Student: The target is a HAD domain-containing protein from Piscinibacter, possibly one domain of it: MDDAPDILYLDFDGVLHPESVFIDAHRGIHLRGAFGRRLFENARVLIDELEPYPSLRLVLSTSWVRVLGYDRARGRLPHELQQRCIGATFHSRHHRTGKEDGVRPFPTALRGEEVLADVGRRRPRRWLAVDDTDEGWPQDARNNLILTHPFSGISASGVLERLHLALRRFS
The starting binder is an 82-residue minibinder: MKKKKEYPLFRPKSAILITKKQIKMIDEGKLNLEEVEESLGFVEDVYNFVGDDEEDKKELLELIELLKEKKKEVKEKEKENQ

Predicted complex (target, then binder):
């Protein structure tokens, strides 16, 4: 019997808070142009939406994994979301080391390509992705993408409604 | 003193959408002069990180010019309240 998991691929920036995230050596990861918005402000909204689906697992599809590593990126989430996490789309045994100035190149793969590669590896039974970009998403996979607005994330009423309905695939 | 700077974790197309939302907030009277200046600084900094996508560069420049106009309008409104 094959019990492949149900998976939600979760980005942070432009989903759980505004996309306008910067990093520097002193402040670490922080928001700009957000006018009182806070990192992870939408995490409670997601927790509540996922409550009906206790078997649903998360795979992180966020640049935070590249920048901080999986354990630290996962650790920034509320406990309720951490408990669902089973991994990330970005996976590197060899972190960049040495005398870097905190500047990191963009990944060479597009977001949709990273997600679909992970789907091929994990072979989930059913899956969905939540992200503020559709780059690298082929047309035949667009039904698995909940595209957010990079400022409002999942809290925009049109986006939240679409997420709510799409999550029913995990019933 | 360090001369290092912060670096964005997002792509220029995302910044375009964020800035359009900020402009809507300005038009609704929700941002003061300091917040408008923050919006302008944000999009100017993104413009400096844009690679070779000419369409993104053009759109960012248009938003920069629009924000400069919005800044003038907000500044004049603050003078009227003196």
């Amino acid at each position: 019997m094959d019990d492949a998991p149900d998976i939600l691929y979760l980005d942070f920036d432009g989903v759980l808070h505004p996309e306008s995230v910067f990093i520097d050596a002193h402040r670490g990861i922080h928001l700009r142009g957000a006018f009182g918005r806070r990192l992870f402000e939408n995490a409670r909204v997601l927790i509540d939406e996922l409550e009906p689906y206790p078997s649903l697992r998360l795979v992180l599809s966020t640049s935070w994994v590249r920048v901080l590593g999986y354990d630290r990126a996962r650790g920034r989430l509320p406990h309720e979301l951490q408990q669902r996490c089973i991994g990330a789309t970005f996976h590197s045994r060899h972190h960049r080391t040495g005398k870097e100035d905190g500047v990191r190149p963009f990944p060479t793969a597009l977001r949709g390509e990273e997600v679909l590669a992970d789907v091929g590896r994990r072979r989930p039974r059913r899956w969905l992705a939540v992200d503020d970009t559709d780059e690298g998403w082929p047309q035949d996979a667009r039904n698995n993408l909940i595209l957010t607005h990079p400022f409002s994330g999942i809290s925009a009423s049109g986006v939240l409604e679409r997420l709510h309905l799409a999550l029913r695939r995990f019933s | 003193m360090k001369k290092k700077k912060e670096y964005p974790l997002f792509r220029p197309k995302s910044a375009i959408l964020i800035t359009k939302k900020q402009i809507k907030m300005i038009d609704e009277g929700k941002l003061n002069l300091e917040e408008v200046e923050e919006s302008l600084g944000f999009v100017e900094d993104v413009y400096n990180f844009v690679g070779d996508d000419e369409e993104d560069k053009k759109e960012l420049l248009e938003l920069i010019e629009l924000l400069k106009e919005k800044k003038k309008e907000v500044k004049e409104k603050e003078k009227e309240n003196q």
Which part of the target does it cover?

Tutor: The site is built around a target strand, V21 to I23, with I29 and H30 on another strand beside it. Loops surround these: E19, S20 and D24, then R32, G33 and F35, then E135, and finally P150 and F151. The binder's loop from E6 to R11 runs along V21 to I23, its first helix lies over P150 and F151, and its second helix reaches F35, S20 and F22. Every structure and every binding effect we discuss is a model's prediction, not a laboratory result.

Student: I'll start at the binder's N-terminal tail. What does K2Q do, exchanging a charged side chain for a neutral polar one?

Tutor: K2Q is predicted to be neutral, so the starting design stays the current lead. K2 has no steady contact with the target, and neither does Q2. Y7 no longer packs against the target's I23 in this model, but that comes with no clear change in predicted binding. A residue this far from the surface probably has little to offer either way.

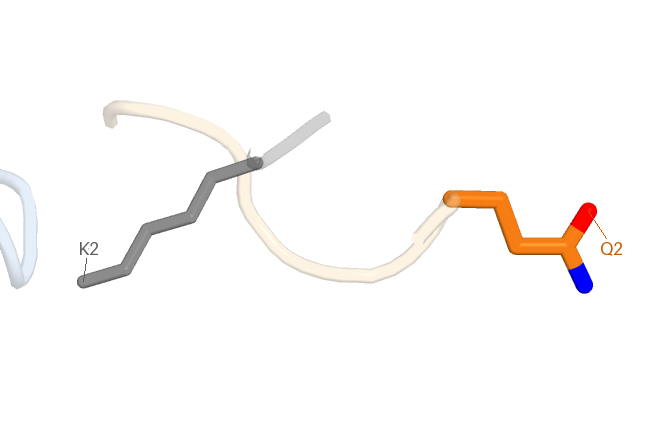
K2Q, with the old side chain in gray and the new one in orange; no target residue is close enough to be drawn in blue. Dashes in these pictures mark polar contacts in a single prediction; only those that persist from model to model count as bonds in the text.

Student: Next is the second helix, where E35 lies against the target's F35. What if it becomes valine, E35V?

Tutor: This variant is predicted to be deleterious, and the lead is unchanged. E35 rests against F35, and V35 does the same. K21 even picks up a contact with the target's H149. The listed contacts therefore don't explain the loss; they show only that a greasy side chain beside a phenylalanine is no guarantee of a gain.

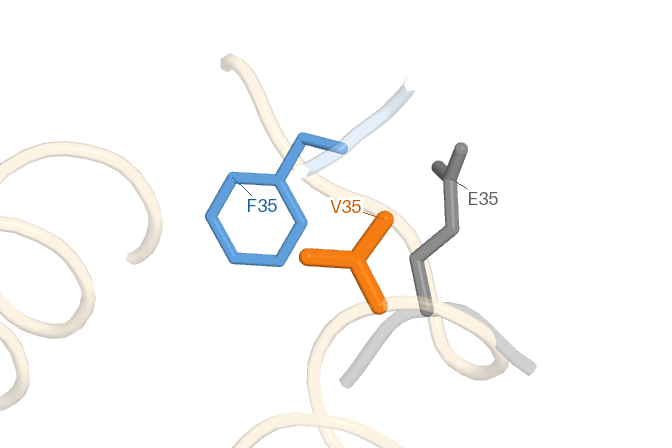
E35V beside the target's F35.

Student: In the binding loop, F10 touches E19, S20, V21 and F22. How does F10D fare?

Tutor: Very badly: F10D is predicted to be strongly deleterious, and the model no longer places the binder with confidence. F10 covers a partly greasy patch, including V21 and F22. Aspartate is small and charged, so it probably cannot replace that packing, and it would also sit near the acidic E19. The current lead keeps F10.

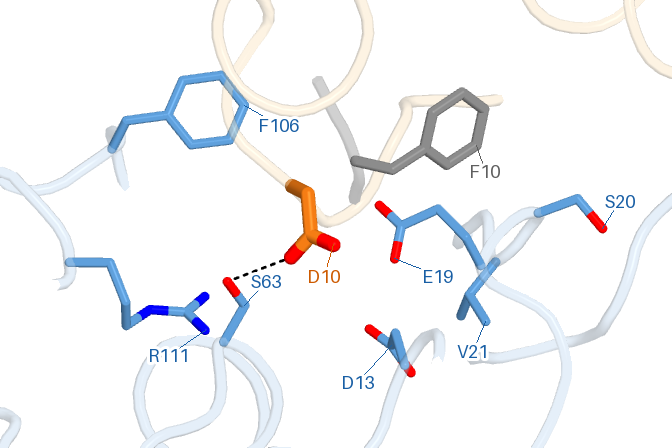
F10D, with E19, S20 and V21 among the target residues drawn.

Student: E6, at the start of that loop, forms salt bridges with the target's R27 and R32 and hydrogen-bonds to H30, though it also sits close to the acidic D24. What happens if the charge is reversed with E6K?

Tutor: Surprisingly little. E6K is predicted to be neutral, and E6 stays in the lead. K6 still packs against F22 and D24, but it loses both salt bridges and the bond to H30, and it now sits near R32, a like charge. Meanwhile the binder's E38 forms a salt bridge with R32, which may offset part of the loss.

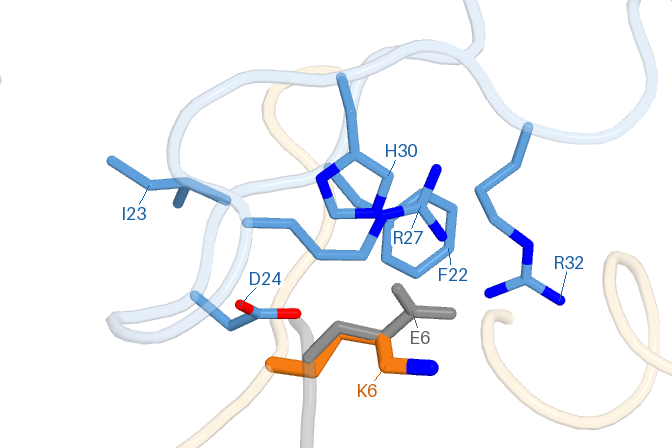
E6K, near the target's F22, D24, R27, H30 and R32.

Student: Then a triple variant: E6L in the loop, with E38L and D45R on the second helix. E38 hydrogen-bonds to the backbone of the target's G33, and D45 has a salt bridge with R32. Does the combination help?

Tutor: No, it is predicted to be deleterious, and none of the three is kept. L6 packs on F22, D24 and R32 but loses its polar and charged contacts. L38 gives up its bond to G33 and makes only marginal contacts, while R45 takes over a bond to G33's backbone in place of the R32 salt bridge. The whole binder also shifts. Losing acidic partners for the target's arginines is a plausible cost, but the three substitutions can't be separated here.

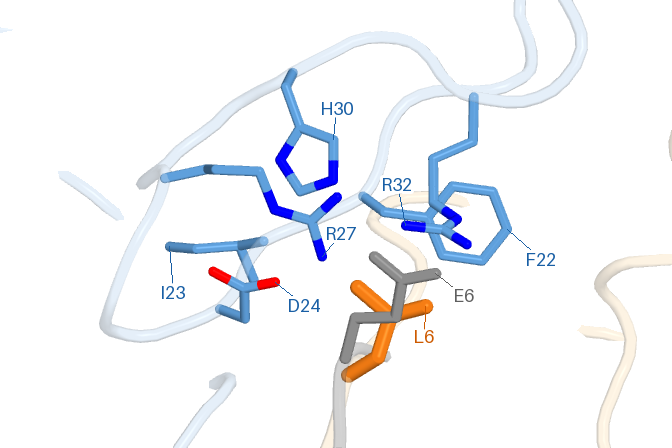
E6L, near the target's F22, D24, R27, H30 and R32.

Student: Back to position 6 alone, then. What about E6D, which keeps the negative charge on a shorter side chain?

Tutor: E6D is predicted to be beneficial, and D6 enters the current lead. The aspartate keeps the salt bridges with R27 and R32 and the hydrogen bond to H30. It still packs on F22 and D24, though no longer on H30 or R32. Since it gains no new contact, the contacts don't explain why the shorter acid does better.

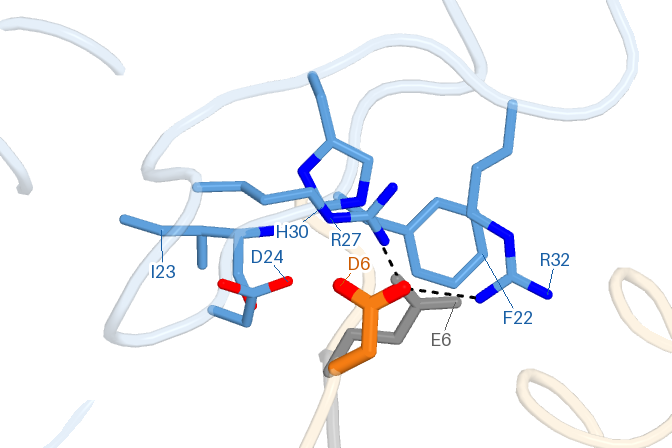
E6D, near the target's F22, D24, R27, H30 and R32.

Student: With D6 in place, the next variant combines L9E, E38N and S39R. L9 pairs with V21 through its backbone and packs on V21, I23, I29 and V67. S39 is only near F35. What is the effect?

Tutor: The combination is predicted to be strongly deleterious, with no reliable placement of the binder, so the lead stands. L9 is the most buried-looking of the three, with four greasy neighbors on the target. Putting a charged glutamate among them is a likely cause, although the model doesn't test it apart from E38N and S39R.

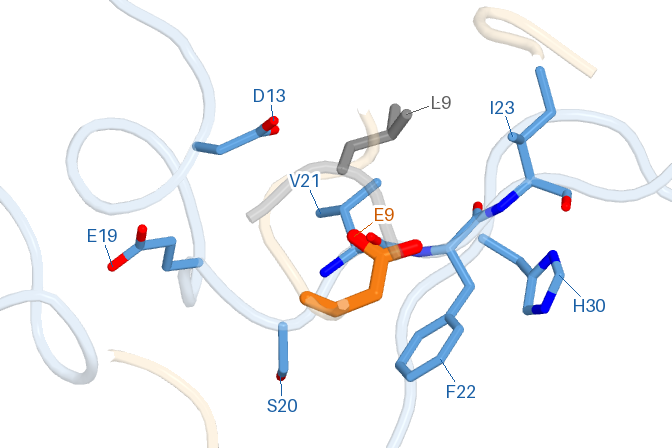
L9E, with V21, F22 and I23 among the target residues drawn.

Student: At the start of the first helix, S14 hydrogen-bonds to the target's E19. What does S14A do?

Tutor: S14A is predicted to be neutral, and serine stays in the lead. A14 loses the hydrogen bond but still packs on E19, and the binder's D45 gains contact with R32. That single bond to E19 probably contributes little.

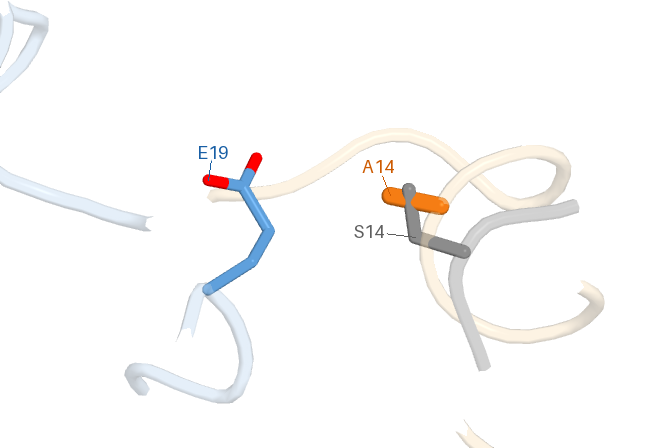
S14A beside the target's E19.

Student: What about E38Y on its own? E38 holds G33's backbone and packs on F35, and tyrosine could offer both an aromatic ring and a hydroxyl.

Tutor: It is predicted to be deleterious, so E38 remains. Y38 abandons G33 and F35, packs on P18 and F151, and hydrogen-bonds to S20. The binder shifts with it: F10 leaves V21, I18 leaves S20, and R11 loses its salt bridge with E135. The bulky ring probably doesn't fit where glutamate did, and its new contacts don't make up for the ones lost elsewhere.

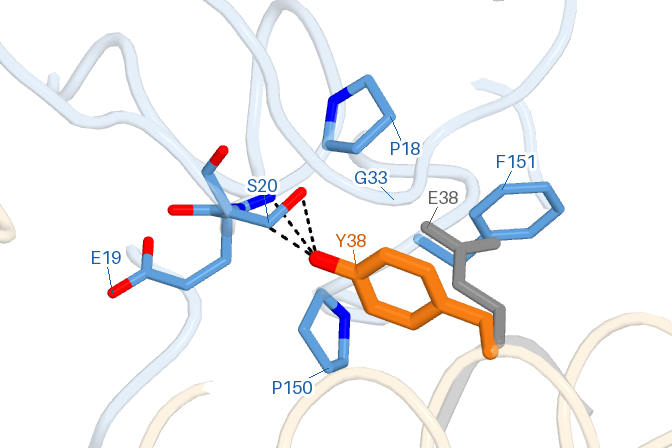
E38Y, near the target's P18, S20, G33 and F151.

Student: Now three loop substitutions together: K3H, Y7I and R11G. K3 touches nothing steadily, Y7 pairs with I23 through its backbone, and R11 has that salt bridge with E135. What is the result?

Tutor: Together they are predicted to be beneficial, and all three join the current lead. H3 still has no steady contact. I7 keeps the backbone pairing with I23 and adds packing on P105, a greasy match that may help. G11 gives up the salt bridge and is merely near F106 and P107, so that bridge is evidently not essential in this setting. How much each substitution contributes remains unknown.

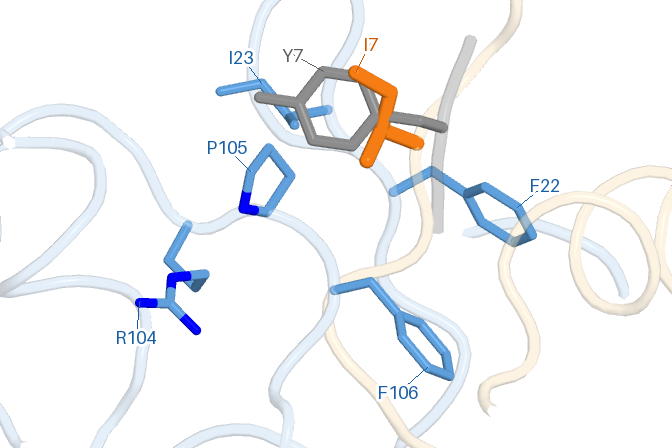
Y7I, near the target's I23, P105 and F106.

Student: Next is a pair, K5G and Q22H. K5 is just within reach of I23, and Q22, on the first helix, hydrogen-bonds to the backbone of G33. How does the pair do?

Tutor: The pair is predicted to be beneficial, and the lead now carries G5 and H22. G5 remains a marginal neighbor of I23 and D24. H22 keeps the bond to G33's backbone and also packs on G33 and F35. An aromatic ring beside F35 is a reasonable source of the gain, but K5G hasn't been tested separately.

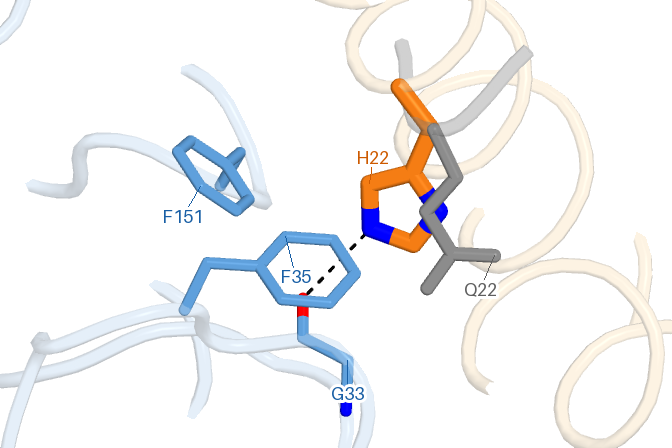
Q22H, near the target's G33, F35 and F151.

Student: If position 22 likes a side chain that can both hydrogen-bond and pack, would H22R do as well?

Tutor: It would not: H22R is predicted to be strongly deleterious, and H22 stays. On paper R22 looks good, bonding to the backbones of both R32 and G33 and still packing on F35. The only listed loss is I18's contact with F151, which seems too small to account for the result. One possible reason is that arginine brings a full positive charge close to the target's own R32.

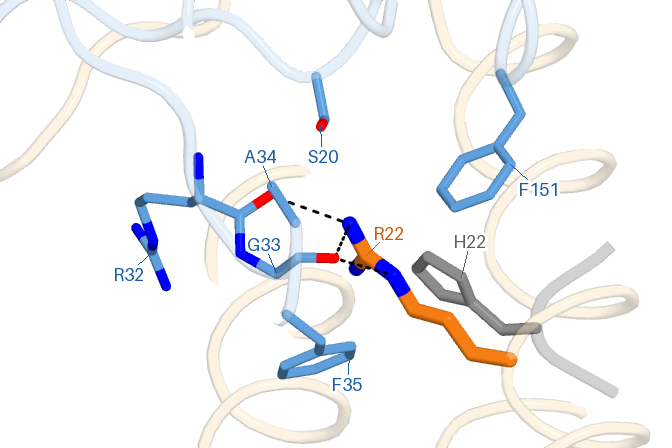
H22R, near the target's R32, G33, F35 and F151.

Student: K13, near the start of the first helix, comes close to the target's E135. What does K13H change?

Tutor: Nothing clear; K13H is predicted to be neutral, and lysine is kept. K13 is only marginally near E135, and H13 has no steady contact at all. The opposite charges are probably too loosely placed to matter much.

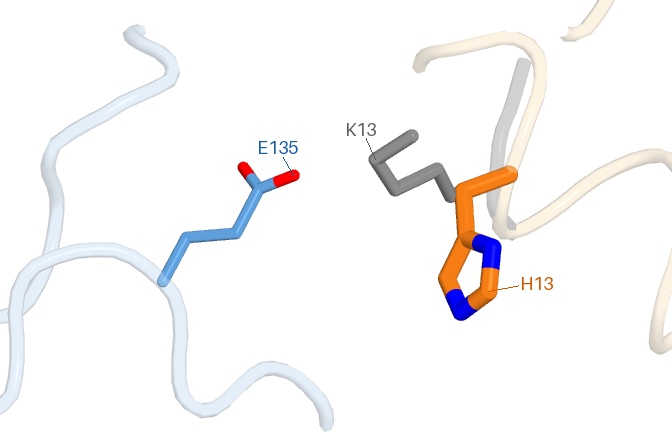
K13H, near the target's E135.

Student: Returning to position 10, what about F10V? It stays greasy but is much smaller, and F10 packs on E19, S20, V21 and F22.

Tutor: F10V is predicted to be beneficial, and V10 enters the lead. Valine still packs on E19 and S20. It gives up the side-chain packing on V21 and F22, but its backbone now pairs with V21, and D45 moves onto F22. The smaller side chain may make room for that backbone pairing.

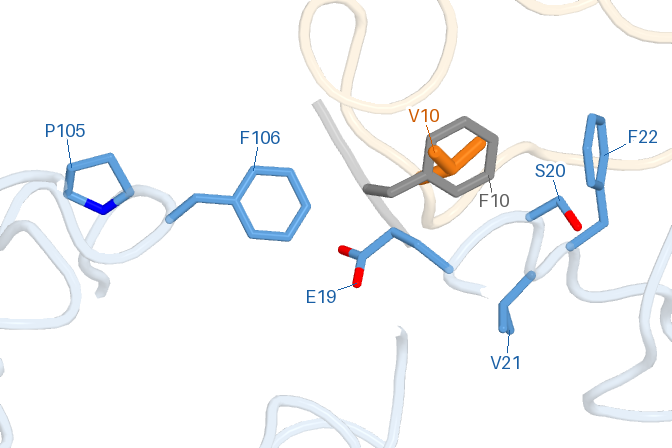
F10V, with E19, S20, V21 and F22 among the target residues drawn.

Student: And if V10F is combined with F42Y? F42, on the second helix, packs on S20 and F22.

Tutor: The pair is predicted to be strongly deleterious, and V10 and F42 both stay. F10 regains V21 and F22 but loses the backbone pairing, and D45 leaves F22. Y42 touches the same two residues as F42. Undoing F10V should cost something by itself, yet this drop is large, so the added hydroxyl near F22 may also hurt. No variant tests F42Y alone.

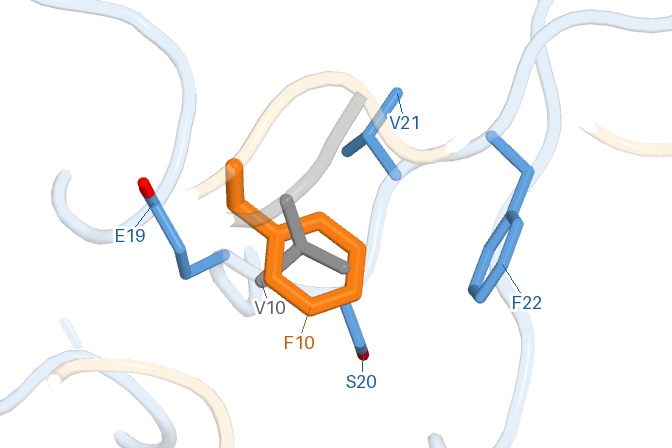
V10F, near the target's E19, S20, V21 and F22.

Student: Which design is best overall?

Tutor: It is the lead carrying K3H, K5G, E6D, Y7I, F10V, R11G and Q22H, predicted to be strongly beneficial relative to the start: MKHKGDIPLVGPKSAILITKKHIKMIDEGKLNLEEVEESLGFVEDVYNFVGDDEEDKKELLELIELLKEKKKEVKEKEKENQ

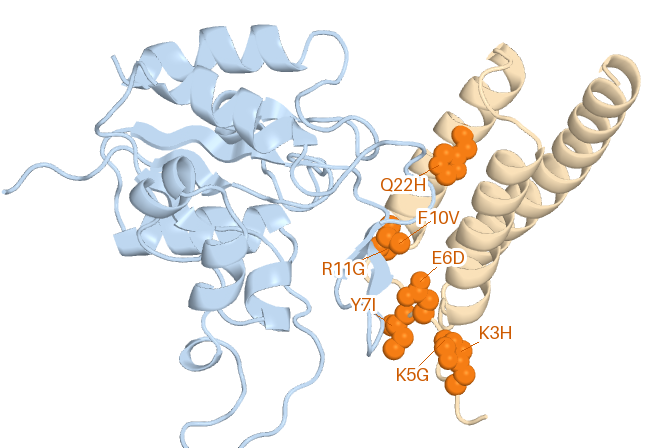
The whole final complex, target in pale blue and binder in pale orange, with the side chains that differ from the start as orange spheres.

Student: So what does this target want from a binder?

Tutor: The predictions favor a loop that pairs with the V21 to I23 strand through its backbone at positions 7, 9 and 10. Position 9 suits leucine, and a charge there is risky, though that was seen only in a combination. Position 10 wants a greasy side chain, with valine favored over phenylalanine and aspartate to be avoided. Isoleucine at 7 is promising but came with other changes.

Around that strand, position 6 favors a short acid facing R27, R32 and H30, although lysine was tolerated. On the helices, E38 is best kept for G33's backbone: tyrosine alone was worse, and leucine and asparagine appeared only in losing combinations. Position 22 favors histidine against G33 and F35, with arginine to be avoided. E35 is better left than made valine, and F42 is best kept, with tyrosine there under suspicion but not proven harmful. Positions 2, 13 and 14 tolerate the changes tried, so they are poor places to look for large gains.

The broader lesson is to match greasy with greasy along the strand, put acids near the arginines, and not judge a variant by its contact list alone: H22R kept nearly all of its contacts and still fared badly.